# Side-chain changes in a minibinder against a DUF3168 domain-containing protein

The starting design was a 63-residue minibinder that laid two helices against a DUF3168 domain-containing protein.

Target sequence: MSRRTSILTALADRFKTLLDGNTYPSNIYGNAYPKLKFWDEVNDFPSIYMSPGSEQRQYELAGFAWGFLTVSIKVYTRGEDAQMQLEQLLEDIETVVDQNRSVVYDTTKNYETTEILVVSITTDEGLLAPYAVGEINLQVRYQIM

Starting design: STRSKIEYVLKPMVRLISRFIRVKKSGGPDSEKKMRNILERLSYLVEQLRELLKELEEEEEQQ

Predicted structure:
Amino acid sequence: MSRRTSILTALADRFKTLLDGNTYPSNIYGNAYPKLKFWDEVNDFPSIYMSPGSEQRQYELAGFAWGFLTVSIKVYTRGEDAQMQLEQLLEDIETVVDQNRSVVYDTTKNYETTEILVVSITTDEGLLAPYAVGEINLQVRYQIM
Amino acid sequence: STRSKIEYVLKPMVRLISRFIRVKKSGGPDSEKKMRNILERLSYLVEQLRELLKELEEEEEQQ
């Protein structure tokens, strides 16, 4: 499994674990996936689908190199109150990220990202009722070498 | 803008129509359920477009 895939899998597992309706108000019932799905294909609500975006590289002296990976998180809700559900779920994802600024993505080699930041949040602004769609973009910094 | 919101709604409509055709051609075990779900989503988007077109007409009358 590639490092980028491992990072997304670790993040999805974190959201599965923490967004249980007890630790945070939102409950996604385990519906967090490290794969891309567009709204027209999604049938599980609420849910989170995550995919890698662009990555910038920074090369340092002494052979170090950093990756700054963009991760796109698509967030889907449904129902009469779909927009309110979406706003709560977006806030909970923001809080999870802000309270957990790194993730271990290979326990055998003990690889861990160095930083995770929320970069942007957008919504469908109610145009897809009775569904709601949000997107959170993260930046993940990790050591390539 | 109202025009950009119309474009936002039209994009998933095109995707849904394409998916409907593909599901019908494939004829898999869940094809009827999938097609019904697609039509339901299309009906919601059509209603949203009607509201946006009404809003666009009202904006043009105020100019």
């Amino acid at each position: 499994m590639s490092r980028r895939t491992s990072i997304l899998t670790a993040l999805a597992d974190r959201f599965k674990t923490l967004l249980d309706g007890n630790t945070y108000p939102s409950n996604i019932y385990g519906n967090a996936y490290p794969k891309l799905k567009f709204w027209d294909e999604v049938n599980d609500f609420p849910s989170i689908y995550m995919s890698p975006g662009s990555e910038q590289r920074q090369y340092e002296l002494a052979g170090f190199a950093w990756g700054f990976l963009t991760v796109s998180i698509k967030v889907y809700t449904r129902g009469e109150d779909a927009q309110m559900q979406l706003e709560q779920l977006l806030e909970d994802i923001e809080t999870v990220v802000d309270q957990n600024r790194s993730v271990v993505y290979d326990t055998t080699k003990n690889y861990e990202t160095t930083e995770i930041l929320v970069v942007s949040i957008t919504t469908d602004e109610g145009l897809l009722a009775p569904y709601a769609v949000g997107e959170i973009n993260l930046q993940v910094r990790y050591q390539i070498m | 803008s109202t025009r950009s919101k119309i474009e936002y709604v039209l994009k998933p409509m095109v995707r849904l129509i394409s998916r409907f055709i593909r599901v019908k051609k494939s004829g898999g075990p869940d094809s009827e359920k999938k097609m019904r779900n697609i039509l339901e989503r299309l009906s919601y988007l059509v209603e949203q477009l009607r509201e946006l077109l009404k809003e666009l007409e009202e904006e043009e009358e105020q100019q």

The binder covered two patches of the target. Around the short helical segment carrying target W39, D40 and E41 lay binder P12, R15, L16 and R19 from helix 1, and R41 and L45 from helix 2. Along the target loop from D124 to P130 lay binder K5 and Y8 from helix 1, and Y44, Q48 and L52 from helix 2.

All structures and outcomes here reflect a computational prediction of the interface, not a laboratory measurement. Each step mutated the best design so far, called the baseline, and was compared with it.

## 1. R19→Y

Binder R19, on helix 1, hydrogen-bonded to the backbone of target D40 and lay against E41. The R19→Y variant showed greatly reduced predicted binding and was discarded. It could not be placed reliably on the target. A rigid, neutral ring probably could not replace a flexible, positive hydrogen-bond donor beside these acidic residues.

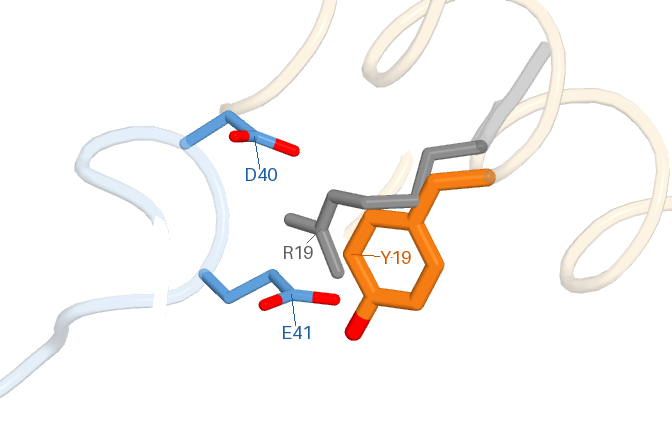
R19→Y beside target D40 and E41, with the old side chain gray, the new one orange and target residues blue. Throughout, dashed lines are the polar contacts of just the one model drawn; only those that persist from model to model count as bonds in the text.

## 2. L45→W + Q48→V

On helix 2, binder L45 touched target W39, and binder Q48 touched target L127. With L45→W + Q48→V, predicted affinity fell sharply, and the baseline stood. No dependable binding arrangement emerged. Tryptophan may have crowded the interface, and β-branched valine suits helices poorly, but their effects were not separated.

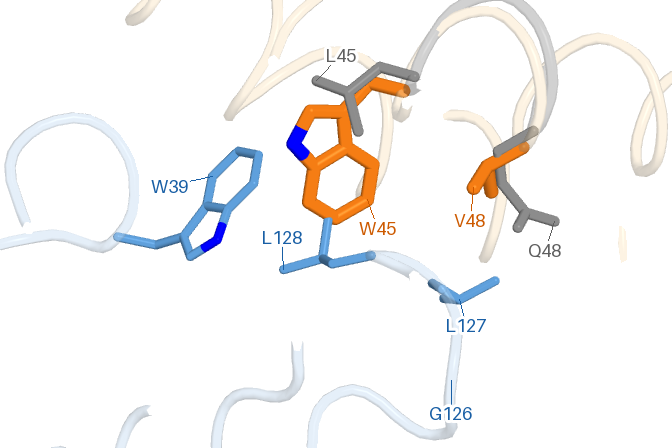
L45→W + Q48→V laid onto the earlier design's pose, with target W39, G126, L127 and L128.

## 3. L45→F

This mutation put an aromatic ring in place of the binder leucine resting on target W39. The model output for L45→F indicated severely impaired binding, so leucine stayed. The variant's position on the target was uncertain. Since phenylalanine is also hydrophobic, the likely problem was its size or flat shape.

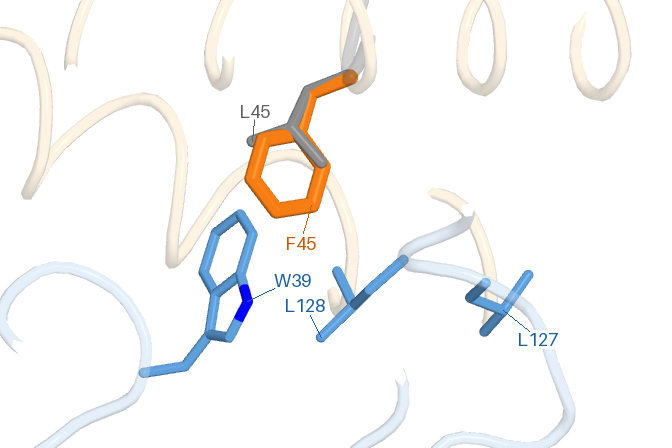
L45→F with target W39, L127 and L128.

## 4. Y8→A

Binder Y8, on helix 1, lay across target D124, L127 and L128. The Y8→A variant showed reduced predicted binding and was not kept. Alanine only grazed target L127, suggesting that a large side chain was needed to reach the loop and cover its leucines.

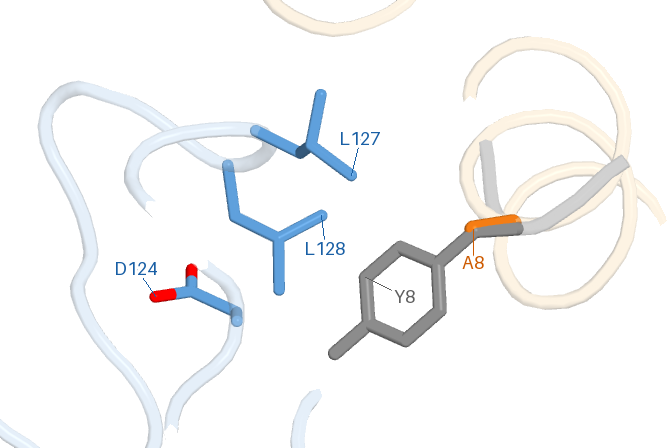
Y8→A with target D124, L127 and L128.

## 5. N37→D + Q48→N

On helix 2, binder N37 made marginal contact with target N43, while binder Q48 leaned on target L127. With N37→D + Q48→N, predicted affinity rose, and both mutations entered the baseline.

Binder D37 remained peripheral, but N48 hydrogen-bonded to the backbone of target L127 and A129. Binder L45 also gained contact with target L128, while binder Y44 lost contact with target Y131. The shorter amide appeared to fit the loop's backbone, although this step alone could not assign credit to either mutation.

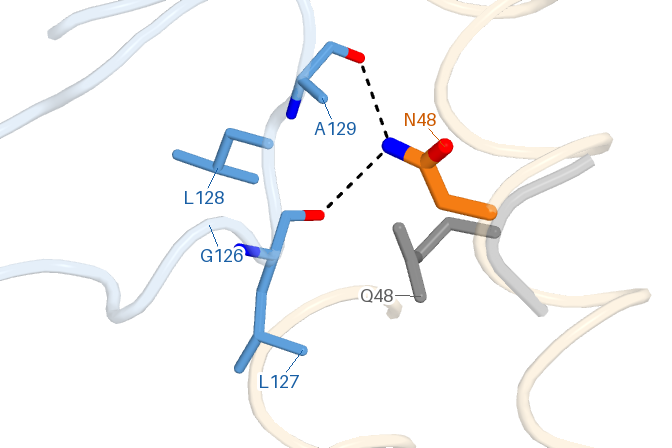
Q48→N with target G126, L127, L128 and A129.

## 6. N48→I

Isoleucine replaced the binder amide that bonded to the backbone of target L127 and A129. The model output for N48→I indicated much weaker binding, and asparagine was retained. No trustworthy complex was obtained. Isoleucine's side chain cannot form hydrogen bonds and would probably leave the loop's polar backbone groups without partners.

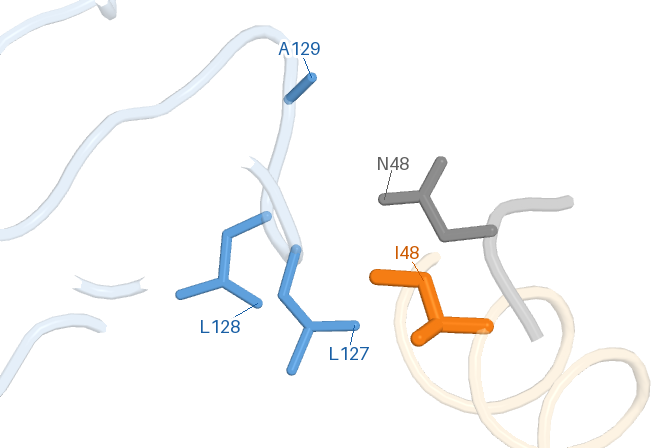
N48→I with target L127, L128 and A129.

## 7. L45→K

In the baseline, binder L45 sat against target W39 and L128. The L45→K variant showed a large loss of predicted binding and was dropped. Its contacts could not be assigned with confidence. Burying a charge between these nonpolar side chains would probably cost hydration with little in return.

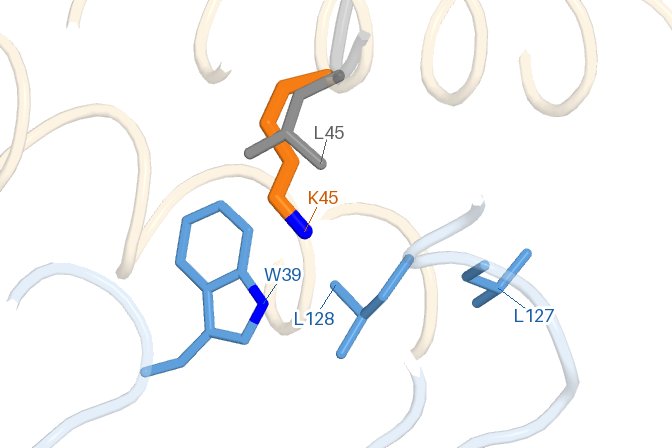
L45→K with target W39, L127 and L128.

## 8. K25→A

Binder K25, on helix 1, had no persistent contact with the target. With K25→A, predicted affinity stayed about where it was, and the baseline kept lysine. Alanine did not engage the target either, consistent with a position outside the interface.

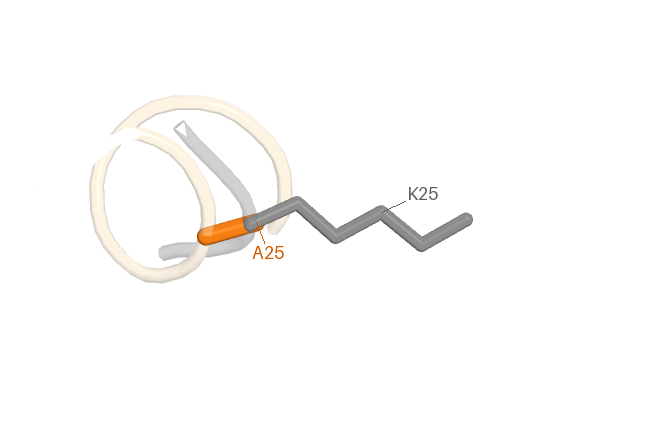
K25→A, with no target residue near enough to be drawn.

## 9. S4→R

Binder S4, near the start of helix 1, had no regular partner on the target. The model output for S4→R indicated improved binding, and the mutation was carried forward. The arginine formed a salt bridge with target E125. Its length and positive charge apparently extended the interface to an acidic loop residue beyond serine's reach.

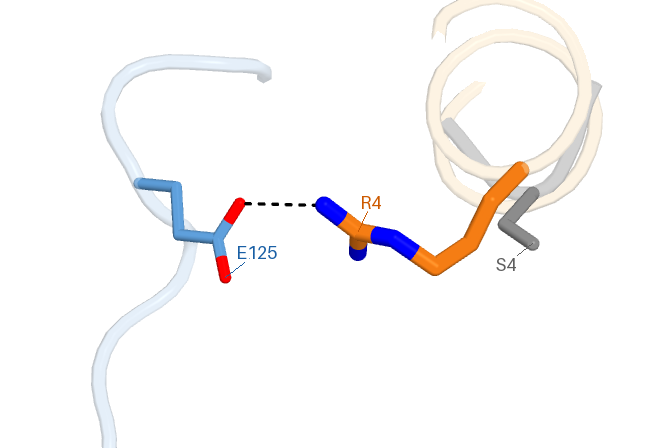
S4→R with target E125.

## 10. N48→D

This mutation gave binder position 48 a carboxylate in place of the amide bonded to the backbone of target L127 and A129. The N48→D variant showed much poorer predicted binding and was set aside.

Aspartate lost those bonds and merely brushed target L127 and L128. Binder V9, L16 and L45 lost their contacts with target L127, W39 and L128, respectively, although binder R15 gained a salt bridge with target E41. Aspartate is nearly the same shape as asparagine, so the likely causes were the missing hydrogen-bond donor and a negative charge near backbone carbonyls.

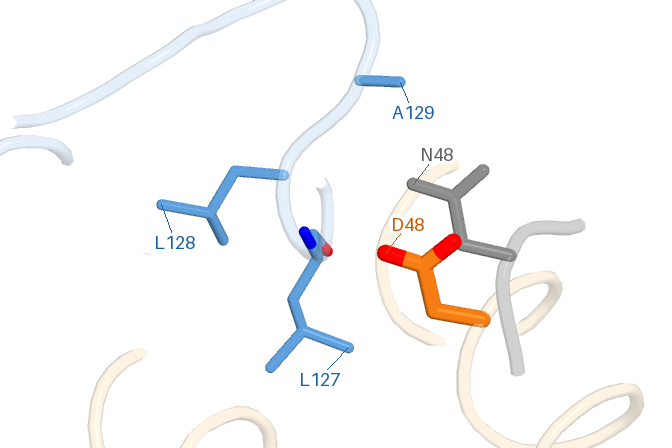
N48→D with target L127, L128 and A129.

## 11. K5→V + R41→L

Binder K5 touched target L127. Binder R41 hydrogen-bonded to target N43 and the backbone of W39 and V42, while lying against W39 and Y131. With K5→V + R41→L, predicted affinity dropped steeply, and neither mutation was kept. The binder had no well-defined placement. Losing arginine's hydrogen bonds was a plausible cause, but the valine may also have contributed.

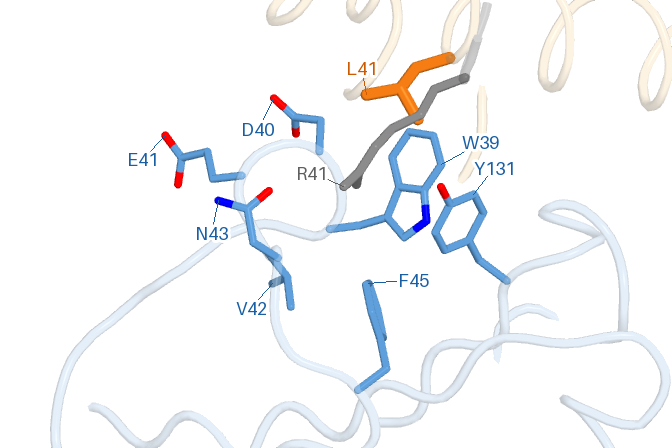
R41→L with target W39, D40, E41, V42, N43, F45 and Y131.

## 12. L16→K + R19→S

On helix 1, binder L16 contacted target W39 and D40, and binder R19 engaged target E41 and the backbone of D40. The model output for L16→K + R19→S indicated greatly impaired binding, leaving the baseline unchanged. No reliable contacts could be read. Lysine probably suited the tryptophan surface poorly, and serine was probably too short to replace arginine, but their shares of the loss were unknown.

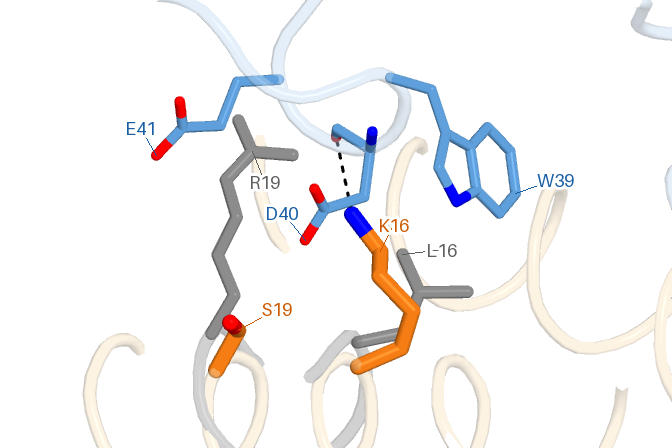
L16→K + R19→S with target W39, D40 and E41.

## 13. P12→N

Binder P12, within helix 1, rested on target W39. The P12→N variant showed improved predicted binding and became the baseline. Asparagine kept that contact, added a hydrogen bond to W39 and reached target L128, while binder R19 settled against target D40. The gain may have come from the new bond, from removing a proline that strained the helix, or from both.

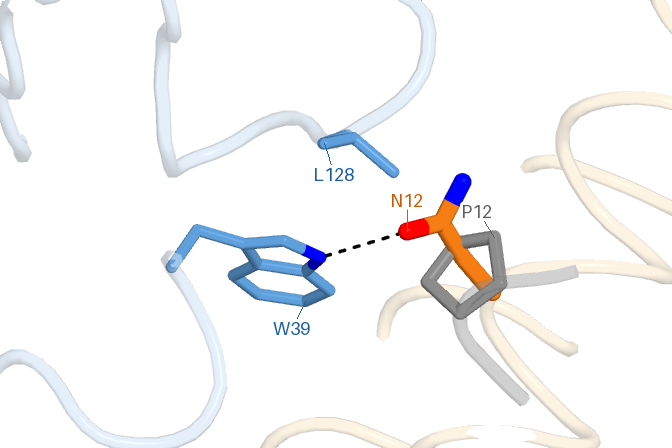
P12→N with target W39 and L128.

## 14. Y44→F

Binder Y44, on helix 2, lay against target P130. With Y44→F, predicted affinity was essentially unchanged, and tyrosine was retained. Phenylalanine made the same contact, suggesting that the ring supplied the interaction with proline and the hydroxyl added little.

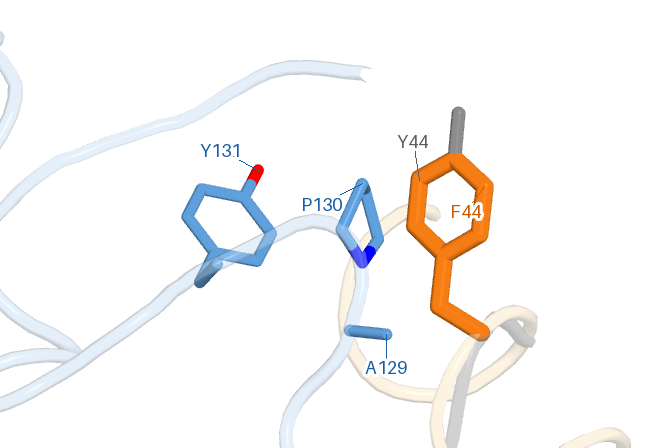
Y44→F with target A129, P130 and Y131.

## 15. N48→Q

This step restored the original glutamine where binder N48 bonded to the backbone of target L127 and A129, leaving binder D37 in place. The model output for N48→Q indicated weaker binding, so asparagine stayed.

Glutamine touched target L127 without the backbone bonds, and binder Y44 regained contact with target Y131. This reversal isolated position 48 and supported its contribution in step 5. An extra methylene apparently put the amide out of register with the loop.

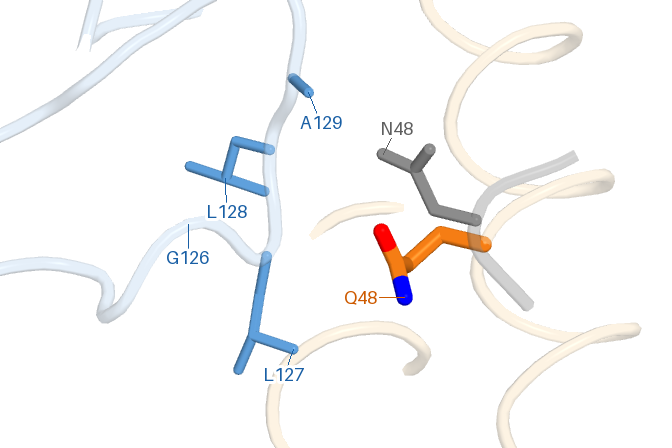
N48→Q with target G126, L127, L128 and A129.

## 16. N12→Q

Binder N12 hydrogen-bonded to target W39 and lay against W39 and L128. The N12→Q variant showed about the same predicted binding and was not adopted. Glutamine kept the hydrogen bond and the L128 contact but no longer packed against W39. Binder Y8 and V9 also lost contact with target D124 and L127, respectively. Either amide seemed adequate here, perhaps because the bond survived.

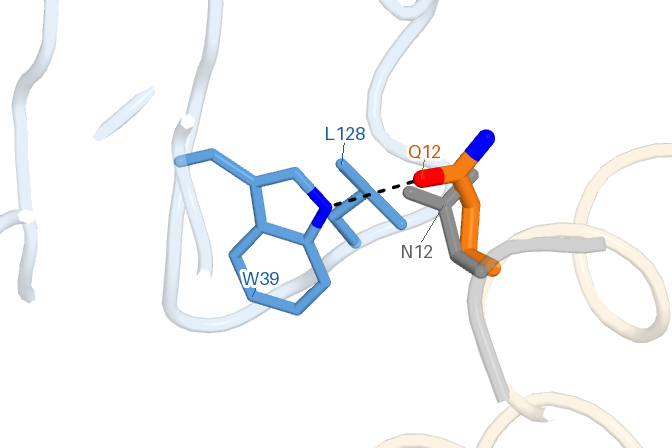
N12→Q with target W39 and L128.

## 17. R4→S + N48→R

Binder R4 paired with target E125, and binder N48 bonded to the backbone of target L127 and A129. With R4→S + N48→R, predicted affinity fell, and the baseline held. Serine had no lasting contact, while binder R48 lay on target L127 without backbone bonds and binder Y44 again met target Y131. Both mutations removed polar interactions favored in earlier steps, so both probably contributed.

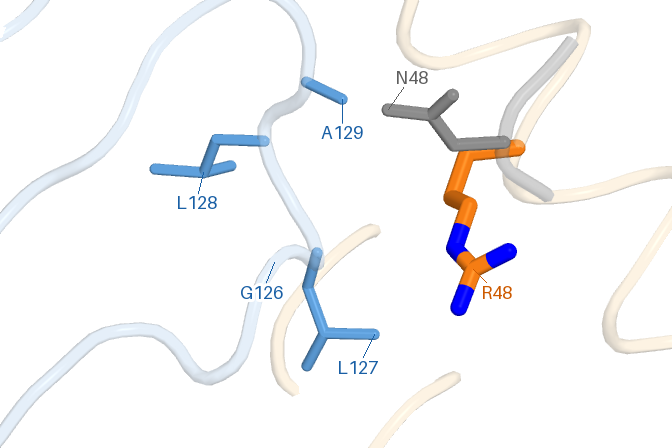
N48→R with target G126, L127, L128 and A129.

## 18. N12→M + R41→H

Binder N12 hydrogen-bonded to target W39. Binder R41 bonded to target N43 and the backbone of W39 and V42, and contacted W39, D40 and Y131. The model output for N12→M + R41→H indicated far weaker binding, and the pair was rejected.

Methionine touched target W39 and L128 without a hydrogen bond. Histidine kept arginine's packing partners but exchanged its hydrogen bonds for bonding to target Y131, and binder V9 lost contact with target L127. Packing apparently could not replace the lost polar interactions, though neither mutation was tested alone.

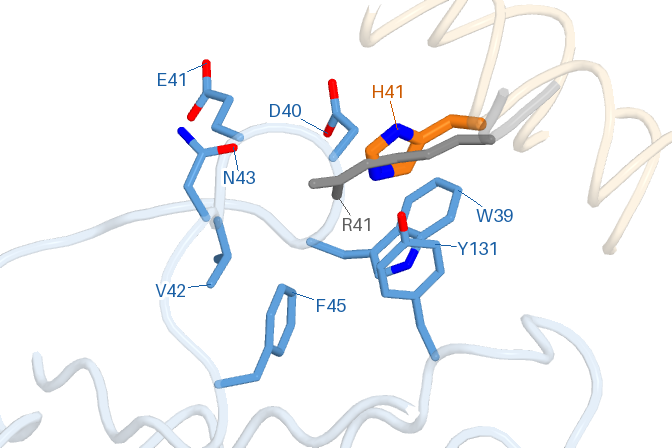
R41→H with target W39, D40, E41, V42, N43, F45 and Y131.

## The final design and the target's preferences

The best design was the baseline established in step 13, carrying S4→R + P12→N + N37→D + Q48→N. Its predicted binding was far better than that of the starting design, and its interface was modelled with confidence.

Final design: STRRKIEYVLKNMVRLISRFIRVKKSGGPDSEKKMRDILERLSYLVENLRELLKELEEEEEQQ

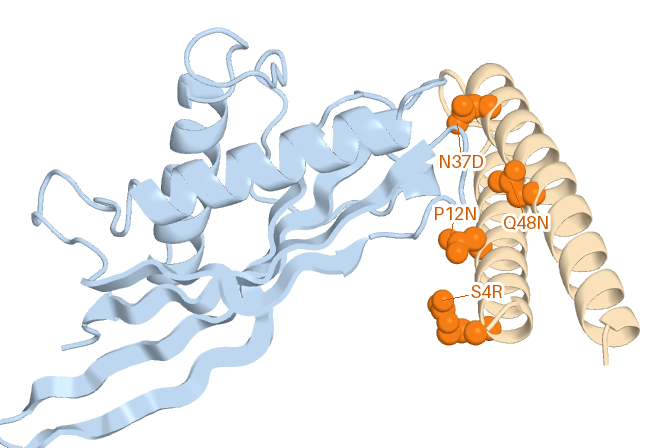
The whole final complex, with the target pale blue, the binder pale orange and side chains that differ from the start as orange spheres.

The predictions favored a binder that covered target W39, L127 and L128 with closely fitting side chains. Leucine suited binder position 45, where phenylalanine and lysine were both strongly disfavored, and tyrosine outperformed alanine at position 8. Either tyrosine or phenylalanine served at binder position 44, against target P130.

Around this nonpolar center, the predictions favored well-placed polar groups on the binder: asparagine at 48 for the target loop's backbone, either amide at 12 for target W39, arginine at 4 for target E125, and arginine at 19 for target D40 and E41. Binder L16 and R41 also appeared worth keeping, although they were changed only alongside other mutations.

The changes to avoid, by these predictions, were extra bulk or charge at binder position 45, truncation at 8, loss of arginine at 19, and a longer, acidic or hydrophobic side chain at 48.